Changing a minibinder against a HAD domain-containing protein

The target is a HAD domain-containing protein from Micrococcales.

Target sequence: MGAPWWFLDVDGVINAFPPPVAGTAWTYRSVEVPAAGRVYAVTVAAELLAGLWAVHRSGLAEIVWCTTWGDDARDNLAPALGLPDWPVTPYPDDLVCSPLPGWTSAPWWKTEAISRWLDDEPRPYVFTDDDLVPEVADELRARHPGLPAALLRPGTTPGLTAQELAEVERFLDAHGGAEW

Starting binder: MRYRFTLEVIDLNTGEVEVLADEVLSEEEAAYAVWKTQKNFRLFEVHSDGRVQRYENKFKSNKLVVAVAERLD

Backbone model:
Amino acid sequence: MGAPWWFLDVDGVINAFPPPVAGTAWTYRSVEVPAAGRVYAVTVAAELLAGLWAVHRSGLAEIVWCTTWGDDARDNLAPALGLPDWPVTPYPDDLVCSPLPGWTSAPWWKTEAISRWLDDEPRPYVFTDDDLVPEVADELRARHPGLPAALLRPGTTPGLTAQELAEVERFLDAHGGAEW
Amino acid sequence: MRYRFTLEVIDLNTGEVEVLADEVLSEEEAAYAVWKTQKNFRLFEVHSDGRVQRYENKFKSNKLVVAVAERLD
């Protein structure tokens, strides 16, 4: 019961890193985000923010921050970008995790965080992350074989594209009515 | 040219250090590791000279993430 989950990264998905120079139809702007005693300049597309809002308002997905920003994504980034209050995947502090896929022999922390979330409340899900290497995608599918999944790896610049957003929306449309 | 790249998380309350990476890398690999950790942890450069580059940020309320690239030759 409930809409699909969308596990949403920030850097390399919403925040184009580095900022795009040319060749995109979307309108990117720099936004200053104060958090944890620092000020971050993030580069975001207005069209992406509008798309995320449309998904949120329609109830097509329940969006969950899955990012090293942690609570700063909910508490600082989202208000600065005019985005809704979305929950945050907890970092699994009780496990030894790799910070990035393949950096240590331990599992990537996001794989563990997402798997725990899905174990607690299984639904079809989207995961968008520029670090979503094929091995991680394979692991998530193997650990949750009954859950339809859209596992998308944007380029770090420009982040999530119009084509990728449309792919997410198609997935959500296909799976959002399954429980209703 | 070879670099020692380290990535550590330091507990600011206890001083305990968790080593996430400690590698000897080529120049190109070290540049990539620096860029990747800057993106992943939102790091700020706190020191740079011809031999050592150090990047830091707070991580959670009580942790510091530190990336260091040190030229070996």

All structures and outcomes here are computed predictions, and none has been checked by experiment.

Q: The starting binder is the reference, the best design so far. Its Phe59, on strand 4, rests against target Tyr91. Does F59A raise, lower or preserve predicted binding?

A: It lowers it sharply. Ala59 has no lasting contact with the target, and binder Lys60 stops packing on target Tyr91 as well. A methyl group is probably too small to replace one aromatic ring lying against another.

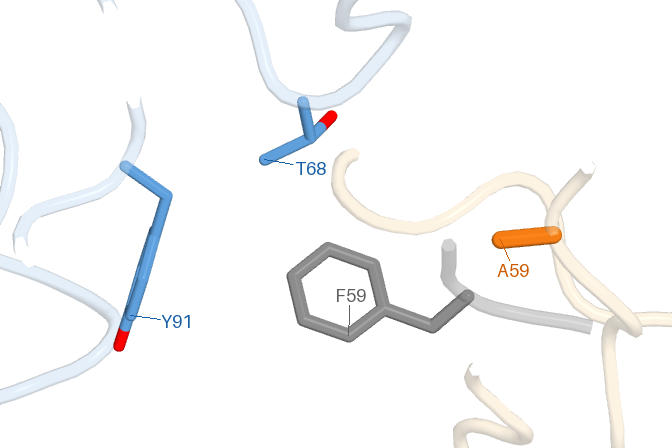
F59A near target Thr68 and Tyr91, with the old side chain gray, the new one orange and target residues blue. Each close-up shows one of several predicted models, with close polar atoms joined by dashes; the discussion ignores those that don't recur across predictions.

Q: Binder Asn57, also on strand 4, hydrogen-bonds to target Tyr40. Does N57E improve the fit at the interface?

A: No, predicted binding worsens. Glu57 keeps the hydrogen bond and adds packing and a salt bridge with target Arg38. These contacts look favorable and do not explain the loss.

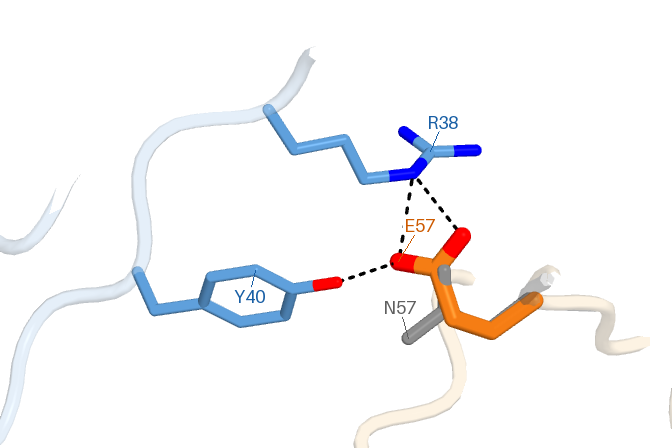
N57E beside target Arg38 and Tyr40.

Q: Lys36, on the binder's helix, lies against target Leu100 and Trp103 and forms a salt bridge with target Asp131. Is K36F an upgrade or a downgrade?

A: A large predicted downgrade. Phe36 touches all three residues, but the salt bridge is gone, as is the hydrogen bond from binder Asn57. The ring may suit the hydrophobic pair while leaving the aspartate's charge without a partner at this position.

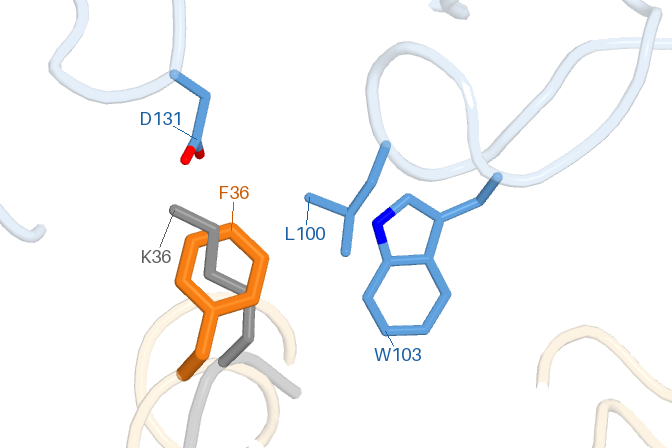
K36F among target Leu100, Trp103 and Asp131.

Q: This trial combines K36Y, F44W and K60R. Binder Lys36 contacts target Leu100, Trp103 and Asp131. Binder Phe44, on strand 3, lies on target Arg38 and Tyr40, and Lys60, in a binder loop, touches target Tyr91 and pairs with Asp93. Does binding go up, go down or stay flat?

A: Up, in the prediction, and this variant becomes the reference with all three changes. Tyr36 packs on the same three target residues and hydrogen-bonds to Asp131. Trp44 touches only target Arg38, while Arg60 keeps the lysine's contacts. Binder Asn40 gains a hydrogen bond to target Asp131, and binder Phe41 and Phe59 reach target Leu100 and Pro99, respectively. This trial alone cannot say which change is responsible.

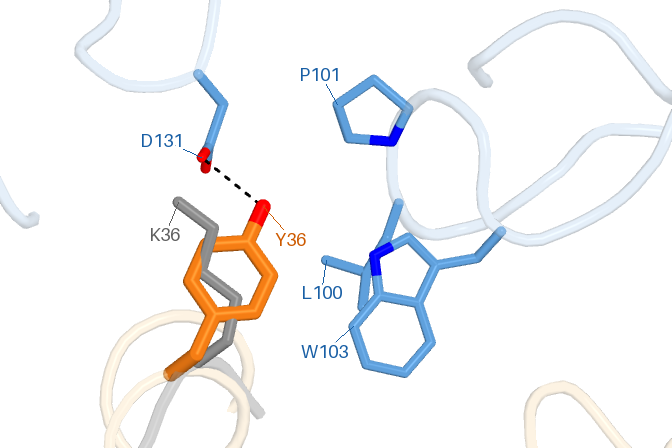
K36Y with target Leu100, Pro101, Trp103 and Asp131.

Q: Lys39, on the binder's helix, touches target Asp11, Phe17 and Thr156 and forms salt bridges with Asp130 and Asp131. What is the likely effect of K39M?

A: Likely a large loss in binding. The variant cannot be placed on the target with confidence, so its contacts are unknown. Methionine is similar in length but uncharged, which suggests that this cluster of aspartates needs a positive partner.

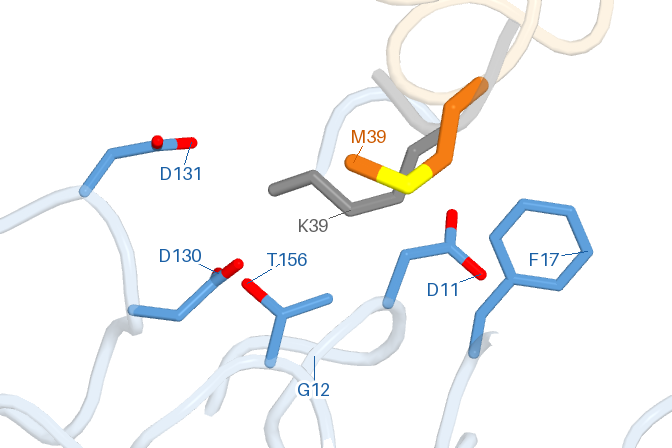
K39M near target Asp11, Phe17, Asp130 and Asp131.

Q: Binder Tyr36 sits against target Leu100 and Trp103 and hydrogen-bonds to Asp131. Does Y36K, with Trp44 and Arg60 left in place, raise, lower or preserve binding?

A: It lowers predicted binding greatly. Lys36 recovers its salt bridge to target Asp131, but the added contacts of binder Asn40, Phe41 and Phe59 disappear. With position 36 isolated, tyrosine emerges as important to the earlier gain, perhaps because it offers both a broad ring and a polar tip.

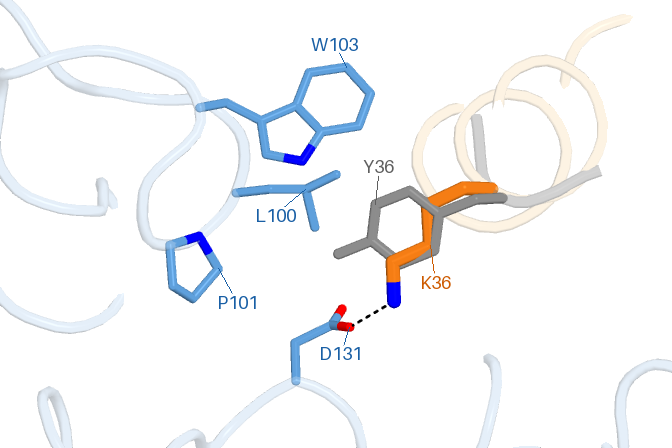
Y36K beside target Leu100, Trp103 and Asp131.

Q: Binder Phe41, on the helix, covers target Pro99 and Leu100. Arg42, in the following loop, lies on target Tyr40 and Trp69 and pairs with Asp72, while binder Arg60 meets target Tyr91 and Asp93. Do F41Y, R42I and R60L together improve the fit?

A: No, predicted binding is much worse, and no reliable bound arrangement emerges. Removing two arginines that form salt bridges is a plausible cause, but the three changes cannot be separated.

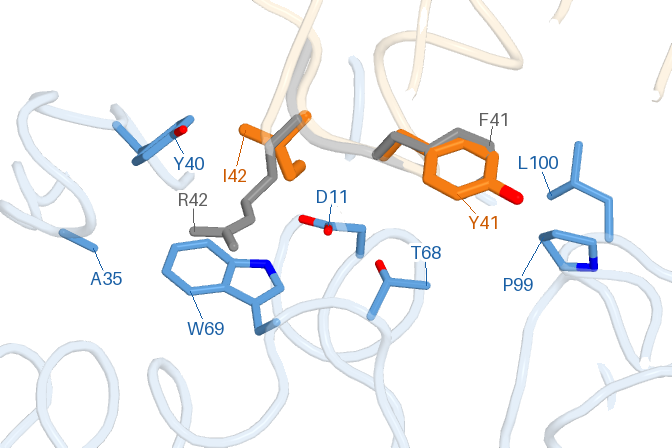
R42I and F41Y laid onto the earlier design's pose, near target Tyr40, Trp69, Pro99 and Leu100.

Q: Binder Phe5, on strand 1, touches target Trp103. Binder Tyr36 spans target Leu100, Trp103 and Asp131, and binder Phe41 covers target Pro99 and Leu100. Is combining F5V, Y36K and F41M an upgrade or a downgrade?

A: A steep downgrade in the model. Val5 still reaches target Trp103, Lys36 keeps only a salt bridge to target Asp131, and Met41 touches target Thr68 and Pro99. Losing three rings probably weakens the hydrophobic packing, although Y36K is costly alone and the other changes' share is unknown.

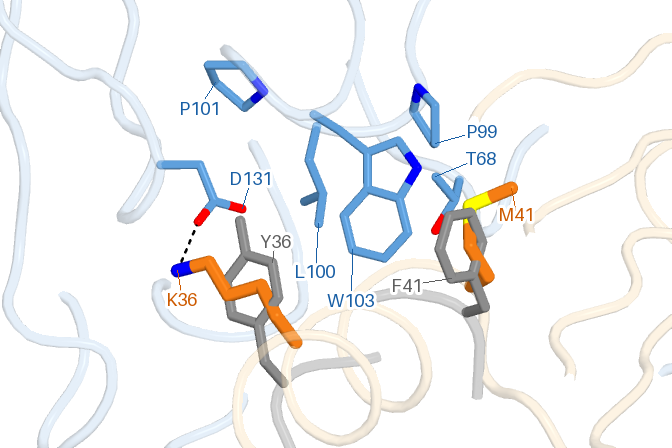
Y36K and F41M with target Thr68, Pro99, Leu100, Trp103 and Asp131.

Q: Binder Arg42 rests on target Tyr40 and Trp69 and forms a salt bridge with Asp72. Does R42K send binding up, send it down or leave it flat?

A: Predicted binding goes down. Lys42 still meets both rings but misses target Asp72, and binder Asn40 loses its bond to target Asp131. Charge alone seems insufficient: arginine's longer reach and flat guanidinium group may be what secures the salt bridge.

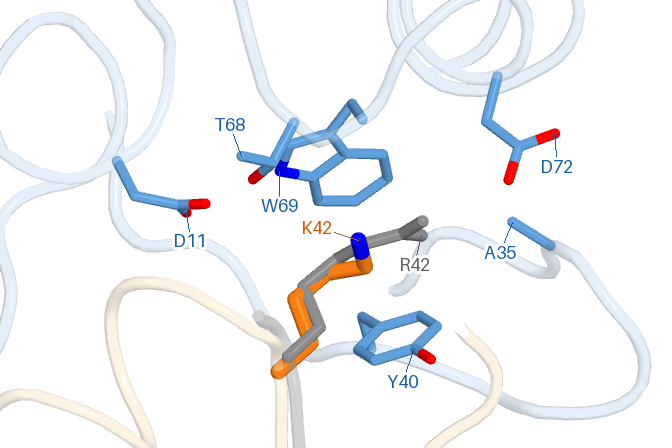
R42K near target Tyr40, Trp69 and Asp72.

Q: Binder Trp44 leans on target Arg38. What is the likely effect of W44F?

A: Likely a gain in binding, and this variant becomes the reference, retaining Tyr36 and Arg60. Phe44 touches both target Arg38 and Tyr40, so the smaller ring appears to fit better. The earlier triple change evidently came out ahead despite its tryptophan.

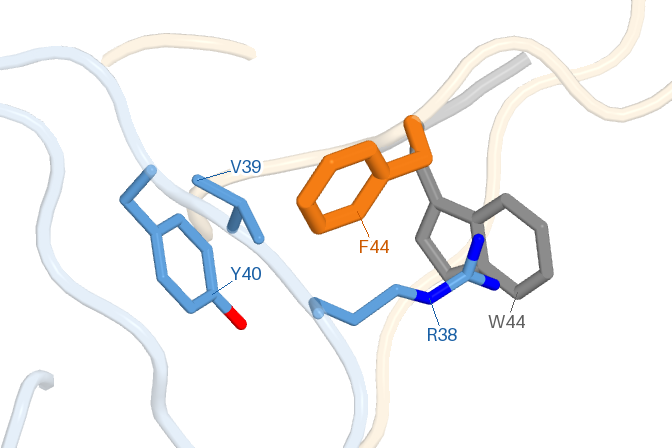
W44F beside target Arg38, Val39 and Tyr40.

Q: Binder Tyr36 contacts target Leu100, Trp103 and Asp131. Gln38, on the same helix, only grazes target Phe17, and binder Arg60 meets target Tyr91 and Asp93. Do Y36K, Q38S and R60K together raise, lower or preserve binding?

A: They lower it markedly in the prediction. Both lysines form salt bridges, Ser38 makes no persistent contact, and binder Ala21 and Phe41 lose target Trp103 and Leu100, respectively. Removing the tyrosine could be enough to explain this, so little can be concluded about positions 38 and 60.

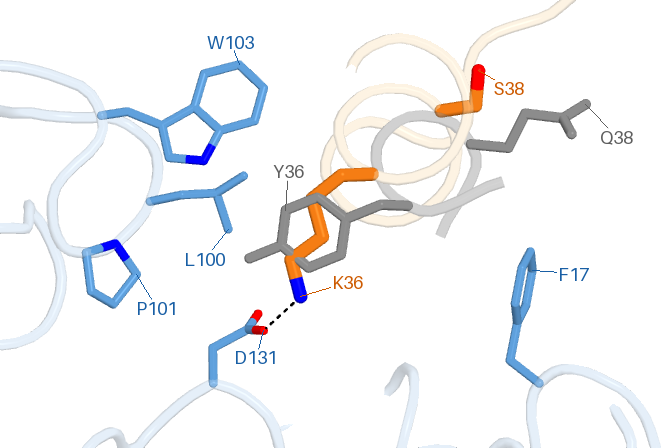
Y36K and Q38S with target Phe17, Leu100, Trp103 and Asp131.

Q: The ring of binder Tyr36 meets target Leu100 and Trp103, and the residue hydrogen-bonds to target Asp131. Does Y36F improve the fit?

A: No, predicted binding falls a long way. Phe36 keeps the hydrophobic contacts, but neither it nor binder Asn40 bonds to target Asp131. Only a hydroxyl has been removed, so that group very likely matters alongside the ring.

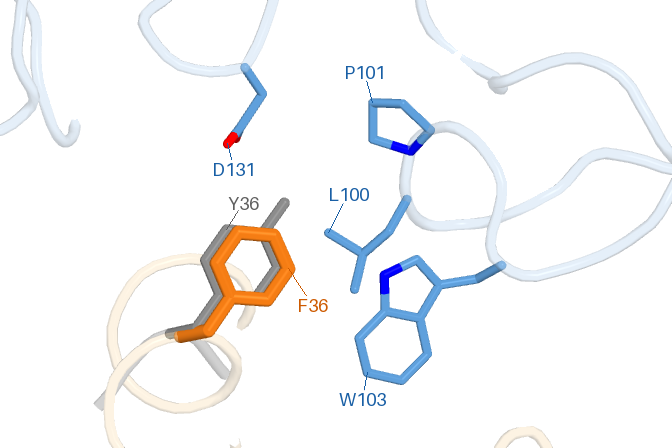
Y36F among target Leu100, Trp103 and Asp131.

Q: Binder Asn57 makes its hydrogen bond to target Tyr40. Is N57L an upgrade or a downgrade?

A: A large computed downgrade. Leu57 only brushes target Ala36 and Tyr40. Binder Arg42 gains a backbone hydrogen bond to that tyrosine, but binder Asn40 and Phe59 lose their links to target Asp131 and Pro99. Since glutamate also loses ground here, the site may prefer a short, neutral, polar side chain.

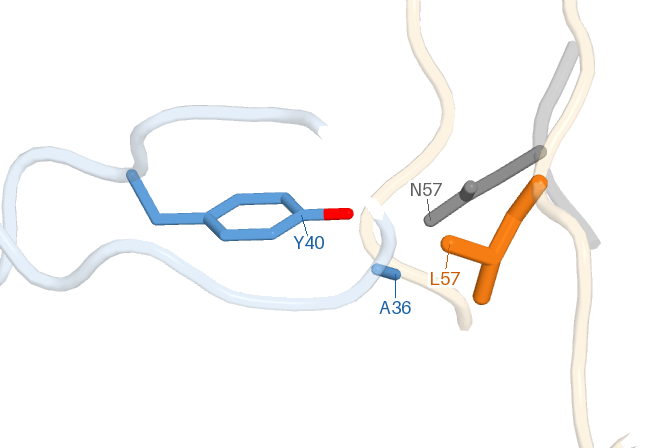
N57L near target Ala36 and Tyr40.

Q: Leu20, on the binder's strand 2, packs against target Pro99. Up, down or flat: how does L20P affect binding?

A: Far down, by prediction. Pro20 touches target Pro99 and also Trp103, yet the same links from binder Asn40 and Phe59 are lost. Proline lacks a backbone NH and restricts the chain, so it may distort the strand.

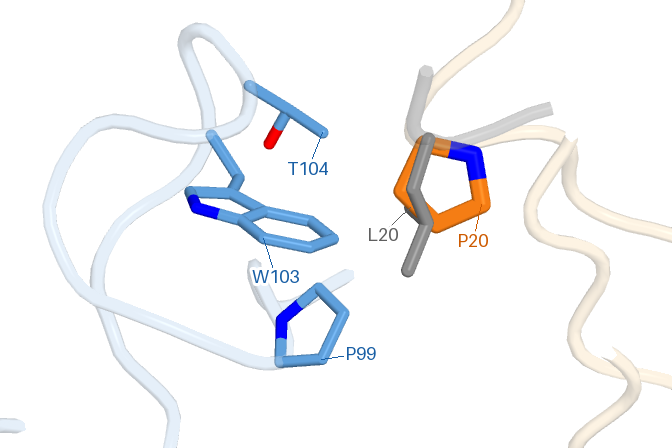
L20P beside target Pro99, Trp103 and Thr104.

Q: Binder Lys39 pairs with target Asp130 and Asp131, binder Arg42 pairs with target Asp72, and binder Phe59 touches target Tyr91 and Pro99. What is the likely effect of K39D, R42E and F59H together?

A: Likely a severe loss, with no dependable placement on the target. Two acidic side chains would now face aspartates, making repulsion a reasonable guess, though no single change can be assigned the blame.

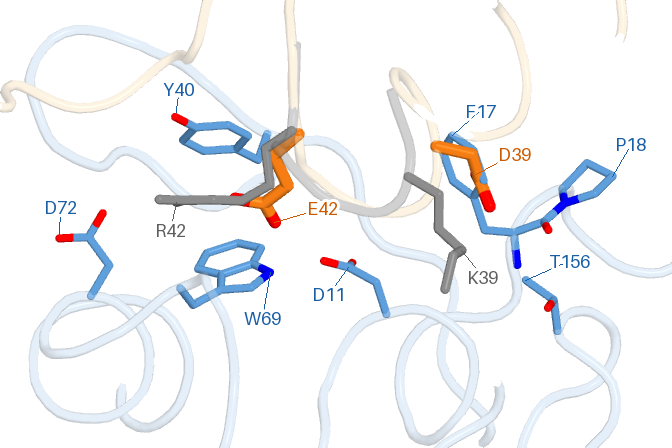
R42E and K39D laid onto the earlier design's pose, near target Asp11, Phe17, Trp69 and Asp72.

Q: Binder Tyr36 joins target Leu100 and Trp103 to Asp131. With phenylalanine now at binder position 44, does Y36K raise, lower or preserve binding?

A: It lowers predicted binding heavily. Lys36 packs on the hydrophobic pair and forms its salt bridge, while binder Phe59 loses target Pro99. The preference for tyrosine holds with either ring at position 44.

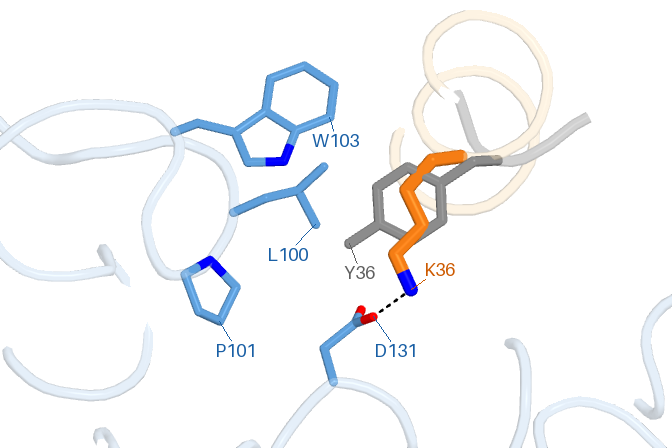
Y36K with target Leu100, Pro101, Trp103 and Asp131.

Q: Binder Arg42 lies on target Tyr40 and Trp69 and pairs with Asp72. Does R42L improve the fit?

A: No, modelled binding becomes much worse. Leu42 touches both rings but cannot form the salt bridge, and binder Asn40 and Phe59 lose target Asp131 and Pro99. As with lysine, packing without the link to target Asp72 appears inadequate.

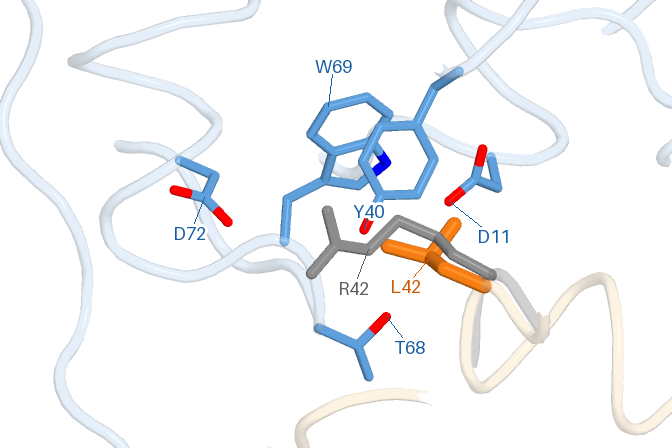
R42L near target Tyr40, Trp69 and Asp72.

The best design overall comes from the W44F trial and differs from the start by K36Y and K60R. It is predicted to bind better than the start, and its interface is modelled with confidence.

Final binder: MRYRFTLEVIDLNTGEVEVLADEVLSEEEAAYAVWYTQKNFRLFEVHSDGRVQRYENKFRSNKLVVAVAERLD

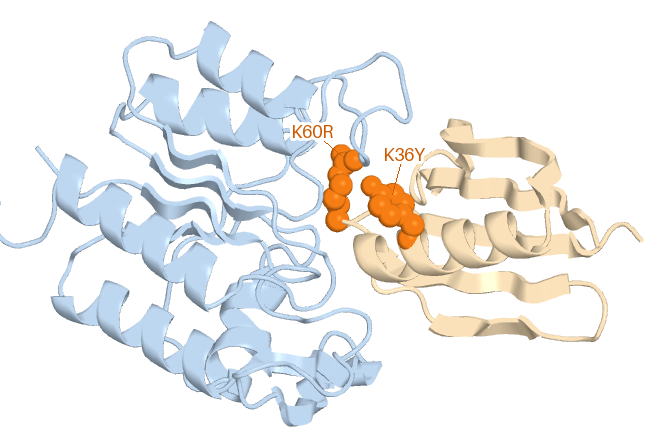
The final complex, with the target pale blue, the binder pale orange and side chains that differ from the start as orange spheres.

The predictions favor a binder that answers this target's hydrophobic patches and its aspartates together. Binder position 36 does best as tyrosine, with a ring for target Leu100 and Trp103 and a hydroxyl for Asp131. Position 39 favors a positive side chain facing target Asp130 and Asp131, and position 42 favors arginine, which spans target Tyr40, Trp69 and Asp72.

Around these, the models prefer phenylalanine to tryptophan at binder position 44, asparagine at 57 for target Tyr40, and phenylalanine to alanine at 59 against target Tyr91. Binder Phe41 covers target Pro99 and Leu100, and Arg60 pairs with target Asp93, though neither position is changed on its own. The predictions argue against removing or reversing the charges at binder positions 39 and 42, giving up either the ring or the hydroxyl at 36, and placing proline in the strand at 20.